User: The target is glutathione peroxidase from Pseudoroseomonas, possibly just one domain.

Target sequence: MSTDTPPDRLSSNPKSPHYDAAAIERGVGVRFKGVEKNNVDEYCVSEGWVRLTLGNSVDRKGNPMTMKLQGTVEPYFRDAG

Starting antibody Fv, numbered sequentially along each chain: VH: QVQLQESGPGLVAPSQSLSITCTVSGFSLTSSRVNWVRQPPGKGLEWLGMIRGSGSTSYNSALKSRLSISKDNSKSQVFLKMNSLHTDDTARYYCARSEKAALYYWGQGTTLTVSS VL: DIVLTQSPASLSASVGETVTITCRASGNFFESVAWYQQKQGKSPQLLVYYSKKLEDGVPSRFSGSGSGTQYSLKINSLQPEDFGSYYCQHKGVSSLTFGGGTKLEIK

Modelled complex:
Amino acid sequence: MSTDTPPDRLSSNPKSPHYDAAAIERGVGVRFKGVEKNNVDEYCVSEGWVRLTLGNSVDRKGNPMTMKLQGTVEPYFRDAG
Amino acid sequence: QVQLQESGPGLVAPSQSLSITCTVSGFSLTSSRVNWVRQPPGKGLEWLGMIRGSGSTSYNSALKSRLSISKDNSKSQVFLKMNSLHTDDTARYYCARSEKAALYYWGQGTTLTVSS
Amino acid sequence: DIVLTQSPASLSASVGETVTITCRASGNFFESVAWYQQKQGKSPQLLVYYSKKLEDGVPSRFSGSGSGTQYSLKINSLQPEDFGSYYCQHKGVSSLTFGGGTKLEIK
């Protein structure tokens, strides 16, 4: 049992059922395949993926363009000193 | 009580280097993060960088090549060094301690003027 | 890097009015926003952390809100001491960014 680990799945979209305000306010970092990723808008540890935003690119509807990558996901809280 | 106080040269010529000292009290530099922030006259706030309790540093990417932050834990001092000064570097320079992703405690700042 | 676009850049208002300052982030993140007040000639002072939580001693007429990429600072019933500059701020892993600021002036 992890006593201070972010949720298994987390979305930065407030309308998502995987949005968790308490976790986000503390700050959540994501390592993907051992490398820090700064453009993650959703992840899932148990399913092994991250969803990355692609800079400032948008689709025809104005939504941010994203890419989903498979691999080992390690989220952590950033509020430790 | 937590306090931070900046001290620096006041006036420096272009192309020279800046050295500003932040003297802290009421907390330990080994367990706290200290940030440097500047503000040109009439302009907004610009983060310069930080030093963590461990001594590791992070810098504003636009200024990284000219910046160095270090500290002396036993003297409770944090140092900001900036090379190759331009008149655009004229600003008030602050040190600030961060907590909970925010800058809770600020020094009063020290003014640097870069002028011939 | 996250860019914070703060609006309006300047705002004139009268004592007793309610004003709202906005801060838009350039992309998604799993972090929060802080708000600062800076009176002329003084150091900035923290008003709001974790996007919505008031710092101790901050009057309840201040409130922070927002999530995702949209954040706001609302000041109900402006008082004379509320005039000055306001900044939003985001902190990432190895970076910290301020919005461009909002100057709140007496009308």

Expert: All structures and effects described here come from computational predictions, not measurements.

User: The first candidate combines VL F30Y and E31G. Phe30 nestles among the target's Leu10, Ile24, Val28, Val30 and Tyr43, while Glu31 forms a salt bridge with target Arg78. Do these mutations undermine what the starting template does well?

Expert: Yes, predicted binding weakens, and no reliable pose emerges. A hydroxyl in a greasy pocket or the loss of the salt bridge could be responsible.

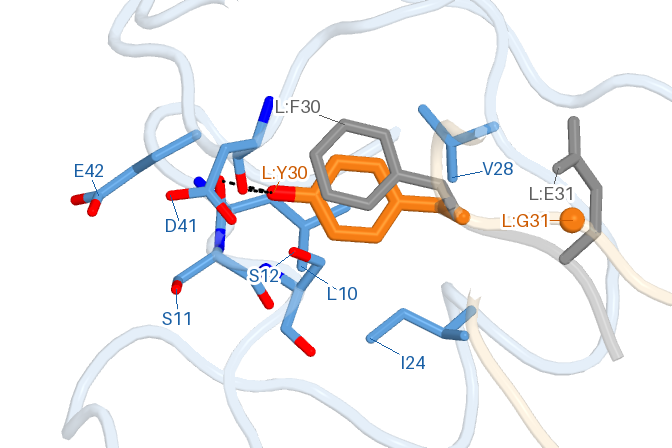
VL F30Y and E31G near target Leu10, Ile24 and Val28, with old side chains gray, new ones orange and target residues blue. Dashes in these pictures mark polar contacts in a single prediction; the text goes by what most predictions agree on, which may be fewer bonds.

User: VL Tyr50 rests against target Glu25. Is Y50L a gain-of-affinity mutation?

Expert: No, it reduces predicted affinity and leaves the pose uncertain. Leucine may be a poor substitute for a broad, polar-tipped ring beside a charged residue.

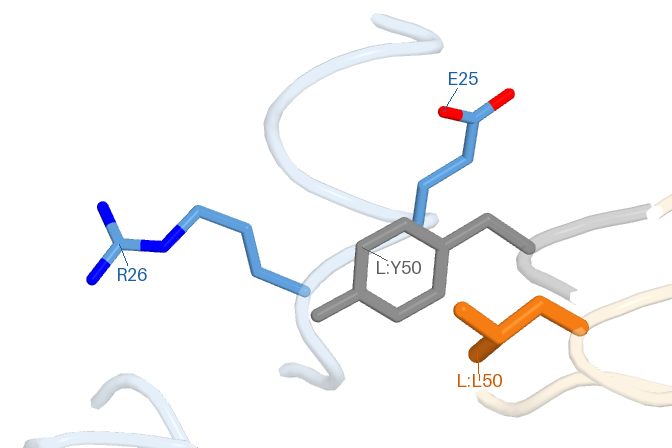
VL Y50L near target Glu25 and Arg26.

User: Briefly: VL F30H with Y50W, changing the rings in the pocket and against target Glu25?

Expert: The pair impairs predicted binding, with no dependable pose. Histidine's polarity and tryptophan's bulk are both plausible causes.

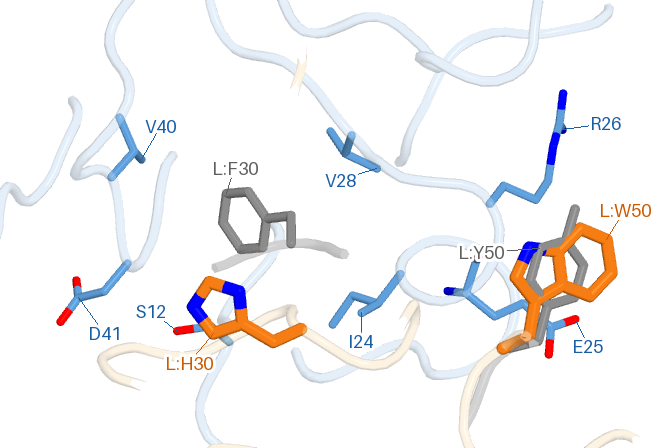
VL F30H and Y50W, overlaid on the template's pose, near target Ile24, Glu25 and Val28.

User: VL Val93 leans on target Arg78. Does V93S undermine the template?

Expert: No, it builds on it in the predictions. Ser93 hydrogen-bonds to target Asn38, suggesting that a small hydroxyl suits this polar patch better than valine. V93S joins the template.

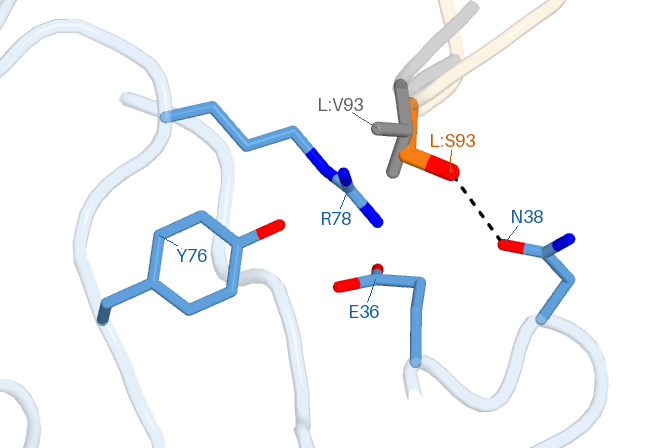
VL V93S near target Glu36, Asn38, Tyr76 and Arg78.

User: VL Phe30 still occupies the pocket, with a backbone hydrogen bond to target Val28. Is F30Y alone a gain-of-affinity mutation?

Expert: No, predicted affinity falls sharply, and the model cannot place the antibody reliably. Only a hydroxyl is added, so the pocket probably lacks room or a bonding partner for it.

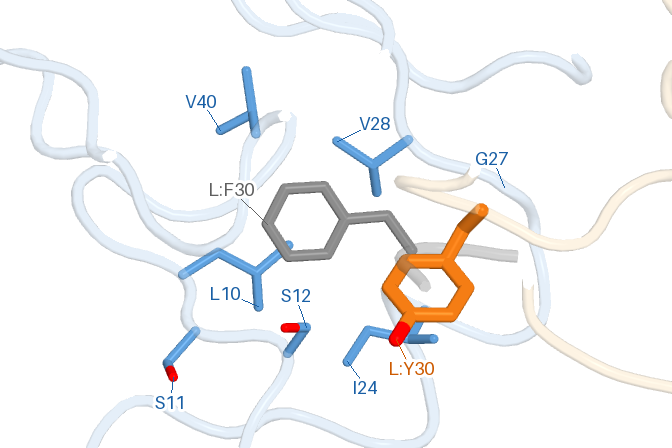
VL F30Y near target Leu10, Ile24, Val28 and Val40.

User: Briefly: VL F30T, at that same pocket position, and binding?

Expert: It impairs predicted binding. Thr30 loses the pocket and only grazes target Arg78. The pose shifts, and new contacts, including VH Arg52 with the backbone of target Gly81, apparently cannot replace the buried ring.

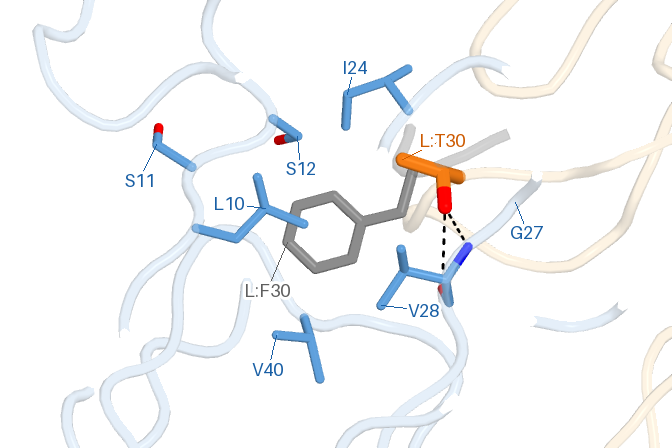
VL F30T near target Leu10, Ile24, Val28 and Val40.

User: VL Ser32 hydrogen-bonds to the backbone of target Glu25, which VL Lys53 brushes. Do S32Y and K53M undermine the template?

Expert: Yes, severely, according to the model, which finds no convincing pose. Tyrosine may crowd the site, and methionine removes a positive charge near the acid; their effects cannot be separated.

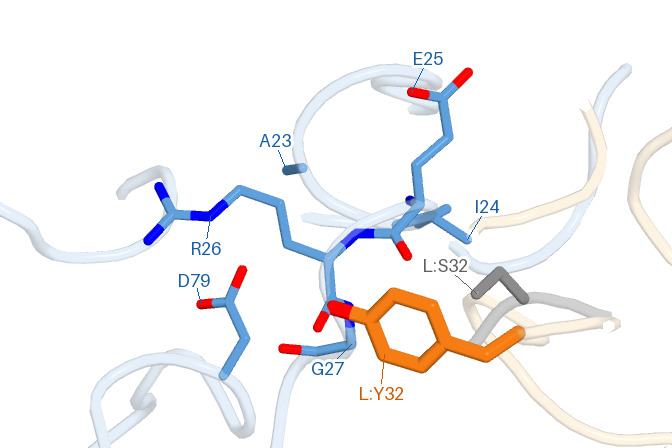
VL S32Y, overlaid on the template's pose, near target Ile24, Glu25 and Arg26.

User: In this template, VL Tyr50 contacts target Glu25 and Arg26 and hydrogen-bonds to Asp79. Does Y50R gain affinity?

Expert: No, predicted affinity drops. In a shifted pose, Arg50 forms a salt bridge with target Asp79 but leaves Glu25 and sits near the positive Arg26. Repulsion and lost ring packing may outweigh the bridge.

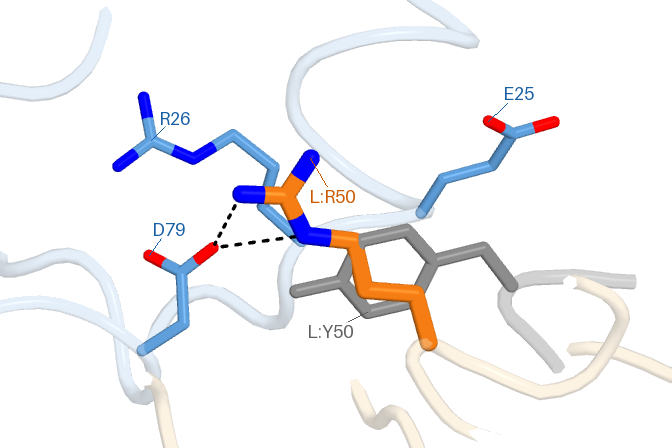
VL Y50R near target Glu25, Arg26 and Asp79.

User: Briefly: VL F30L and S32K, replacing the pocket ring and the serine bonded to target Glu25?

Expert: They greatly impair predicted binding, and the pose is unresolved. Leucine may underfill the pocket, or lysine may be too long for its site.

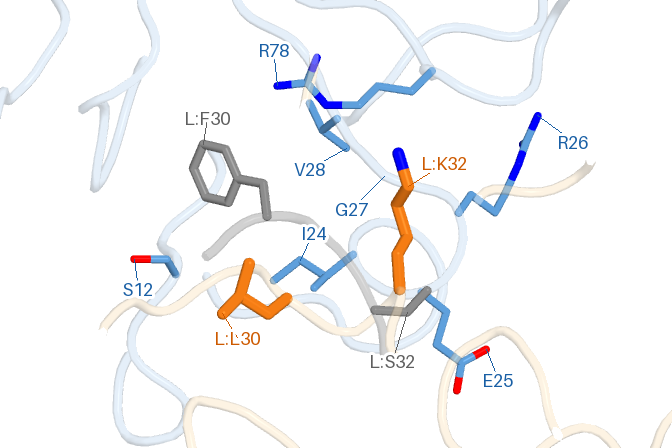
VL F30L and S32K, overlaid on the template's pose, near target Ile24, Glu25 and Val28.

User: VL Asn28 touches target Ser12, and VL Tyr50 spans target Glu25, Arg26 and Asp79. Do N28L and Y50S undermine the template?

Expert: Yes, predicted binding is much weaker, with no trustworthy pose. Losing the ring's packing could matter, as could placing leucine beside a polar residue.

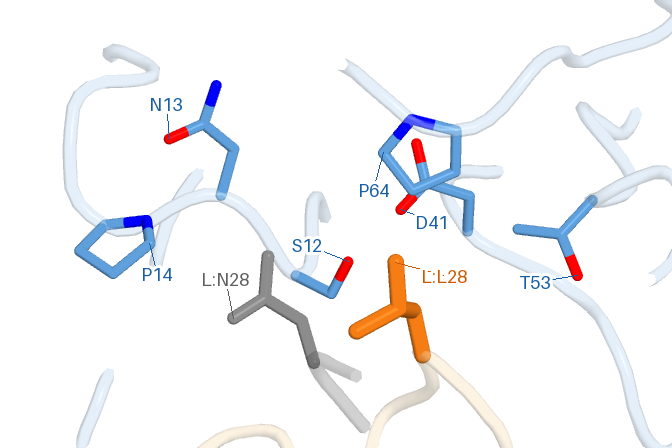
VL N28L near target Ser12, Pro14 and Asp41.

User: Is VL Y50L a gain-of-affinity mutation on this template, where the tyrosine bonds to target Asp79?

Expert: No, it sharply reduces predicted affinity, again without a settled pose. Leucine probably misses both the ring's flat surface and its hydroxyl.

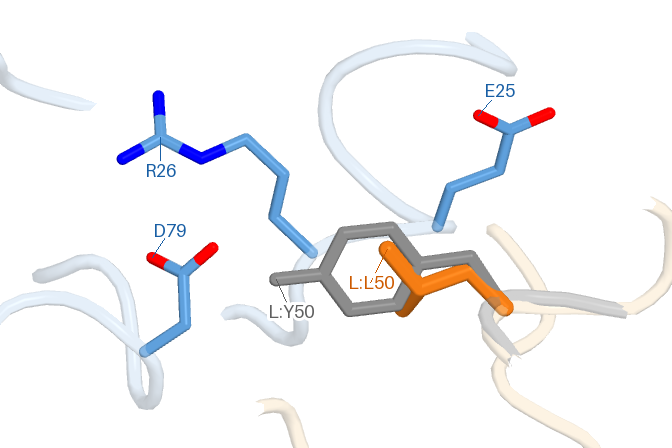
VL Y50L, overlaid on the template's pose, near target Glu25, Arg26 and Asp79.

User: VL Lys91 has no consistent contact with the target. Briefly: K91R and binding?

Expert: It greatly improves predicted binding. Arg91 hydrogen-bonds to the backbone of target Arg26, probably helped by its longer reach and extra hydrogen-bond donors. The pose shifts: VL Ile2 meets target Asn38, and VL Asn28 bonds to Asn38's backbone and to Arg78. K91R enters the template.

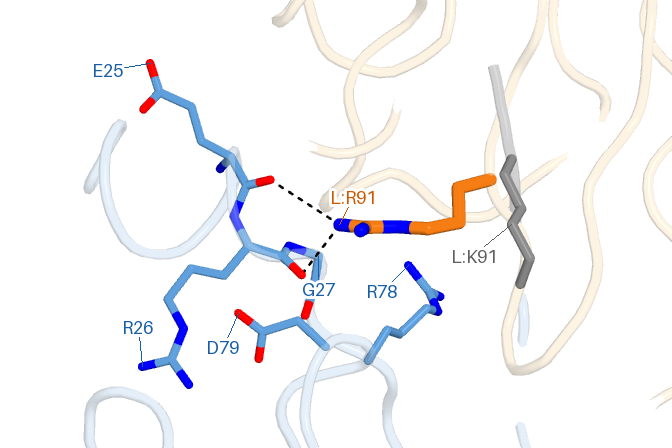
VL K91R near target Arg26, Arg78 and Asp79.

User: VL Lys53 now has a salt bridge with target Glu25, and VL Ser93 lightly touches target Glu36, Tyr76 and Arg78. Do K53I and S93E undermine the template?

Expert: Yes, by a wide predicted margin. Ile53 makes no lasting contact, and Glu93 only skims target Tyr76 and Arg78. The broken salt bridge is a likely cost, though glutamate may also contribute.

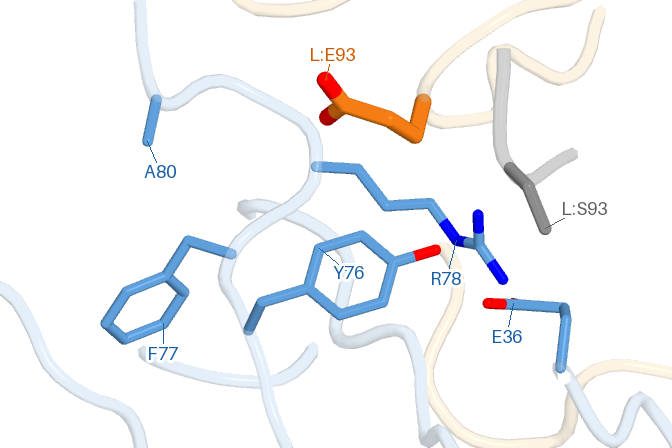
VL S93E near target Glu36, Tyr76 and Arg78.

User: VL Glu31 forms a salt bridge with target Arg78, while VL Ser32 just reaches target Ile24 and Glu25. Are E31F and S32P gain-of-affinity mutations?

Expert: Together, yes: predicted affinity improves. Phe31 lies across target Gly27, Val28, Gly29 and Arg78, and Pro32 presses against Glu25. Glycines leave a flat surface for a ring, and proline may stiffen the loop, though neither mutation can be credited alone. The gain comes despite losing the salt bridge and the bond from VL Arg91 to target Arg26. Both mutations join the template.

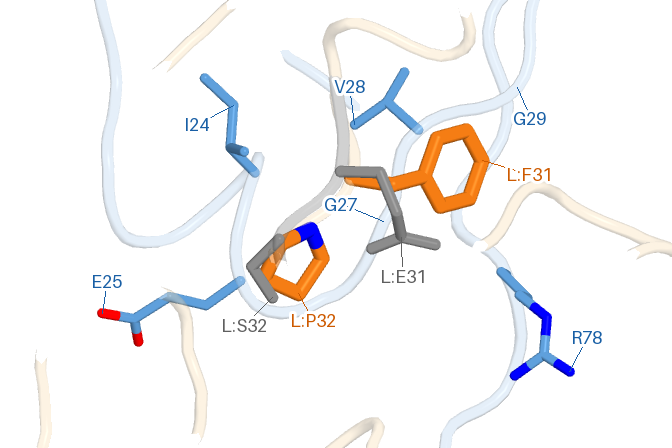
VL E31F and S32P near target Glu25, Gly27, Val28, Gly29 and Arg78.

User: VL Gly27 grazes target Asn38, and VL Phe29 sits against target Asn39, Val40, Asp41 and Thr53. Briefly: G27I with F29G?

Expert: They strongly impair predicted binding. Ile27 contacts target Asn38, but Gly29 retains little of the ring's packing. The pose shifts, and VL Asn28 loses its backbone bond to Asn38. Removing the ring may be the main cost, but it is not tested alone.

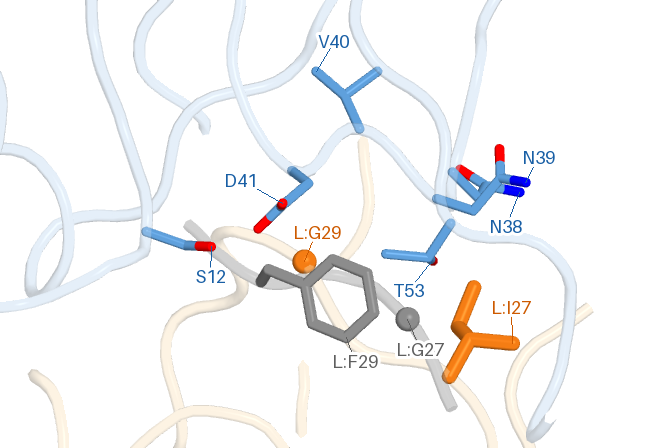
VL G27I and F29G near target Asn38, Asn39, Val40, Asp41 and Thr53.

User: Which design is best overall, and what does this target want?

Expert: The template carrying VL E31F, S32P, K91R and V93S has a confidently modelled interface and far better predicted binding than the start.

Final sequences: VH: QVQLQESGPGLVAPSQSLSITCTVSGFSLTSSRVNWVRQPPGKGLEWLGMIRGSGSTSYNSALKSRLSISKDNSKSQVFLKMNSLHTDDTARYYCARSEKAALYYWGQGTTLTVSS VL: DIVLTQSPASLSASVGETVTITCRASGNFFFPVAWYQQKQGKSPQLLVYYSKKLEDGVPSRFSGSGSGTQYSLKINSLQPEDFGSYYCQHRGSSSLTFGGGTKLEIK

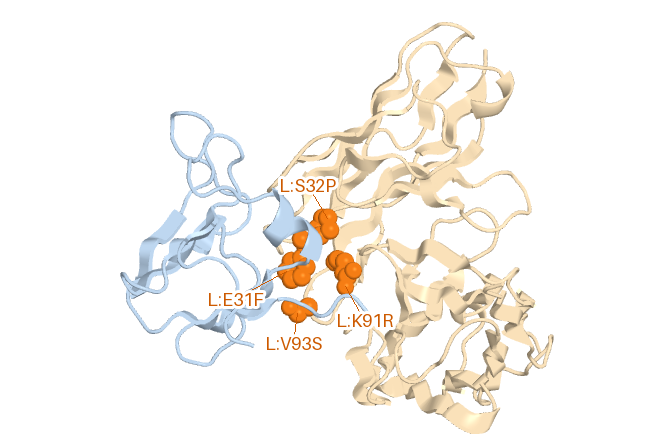
The whole final complex, with the target pale blue, the antibody pale orange and mutated side chains as orange spheres.

The predictions favor an interface carried mainly by VL. Phe30 fills the hydrophobic pocket around target Leu10, Ile24, Val28 and Val30, flanked by Phe29 over target Val40 and Phe31 over target Gly27 to Gly29. Target Glu25 suits a compact residue at VL 32, tyrosine at 50 and a positive charge at 53. Arginine is favored at VL 91, where it ends up against target Arg78 despite their like charges. So is a small polar residue at VL 93, where serine ultimately hydrogen-bonds to target Tyr76.

The predictions argue against replacing VL Phe30 or Tyr50. Less certainly, since these mutations come in pairs, they disfavor removing VL Phe29, neutralizing Lys53, or placing a large side chain at 32 or an acid at 93.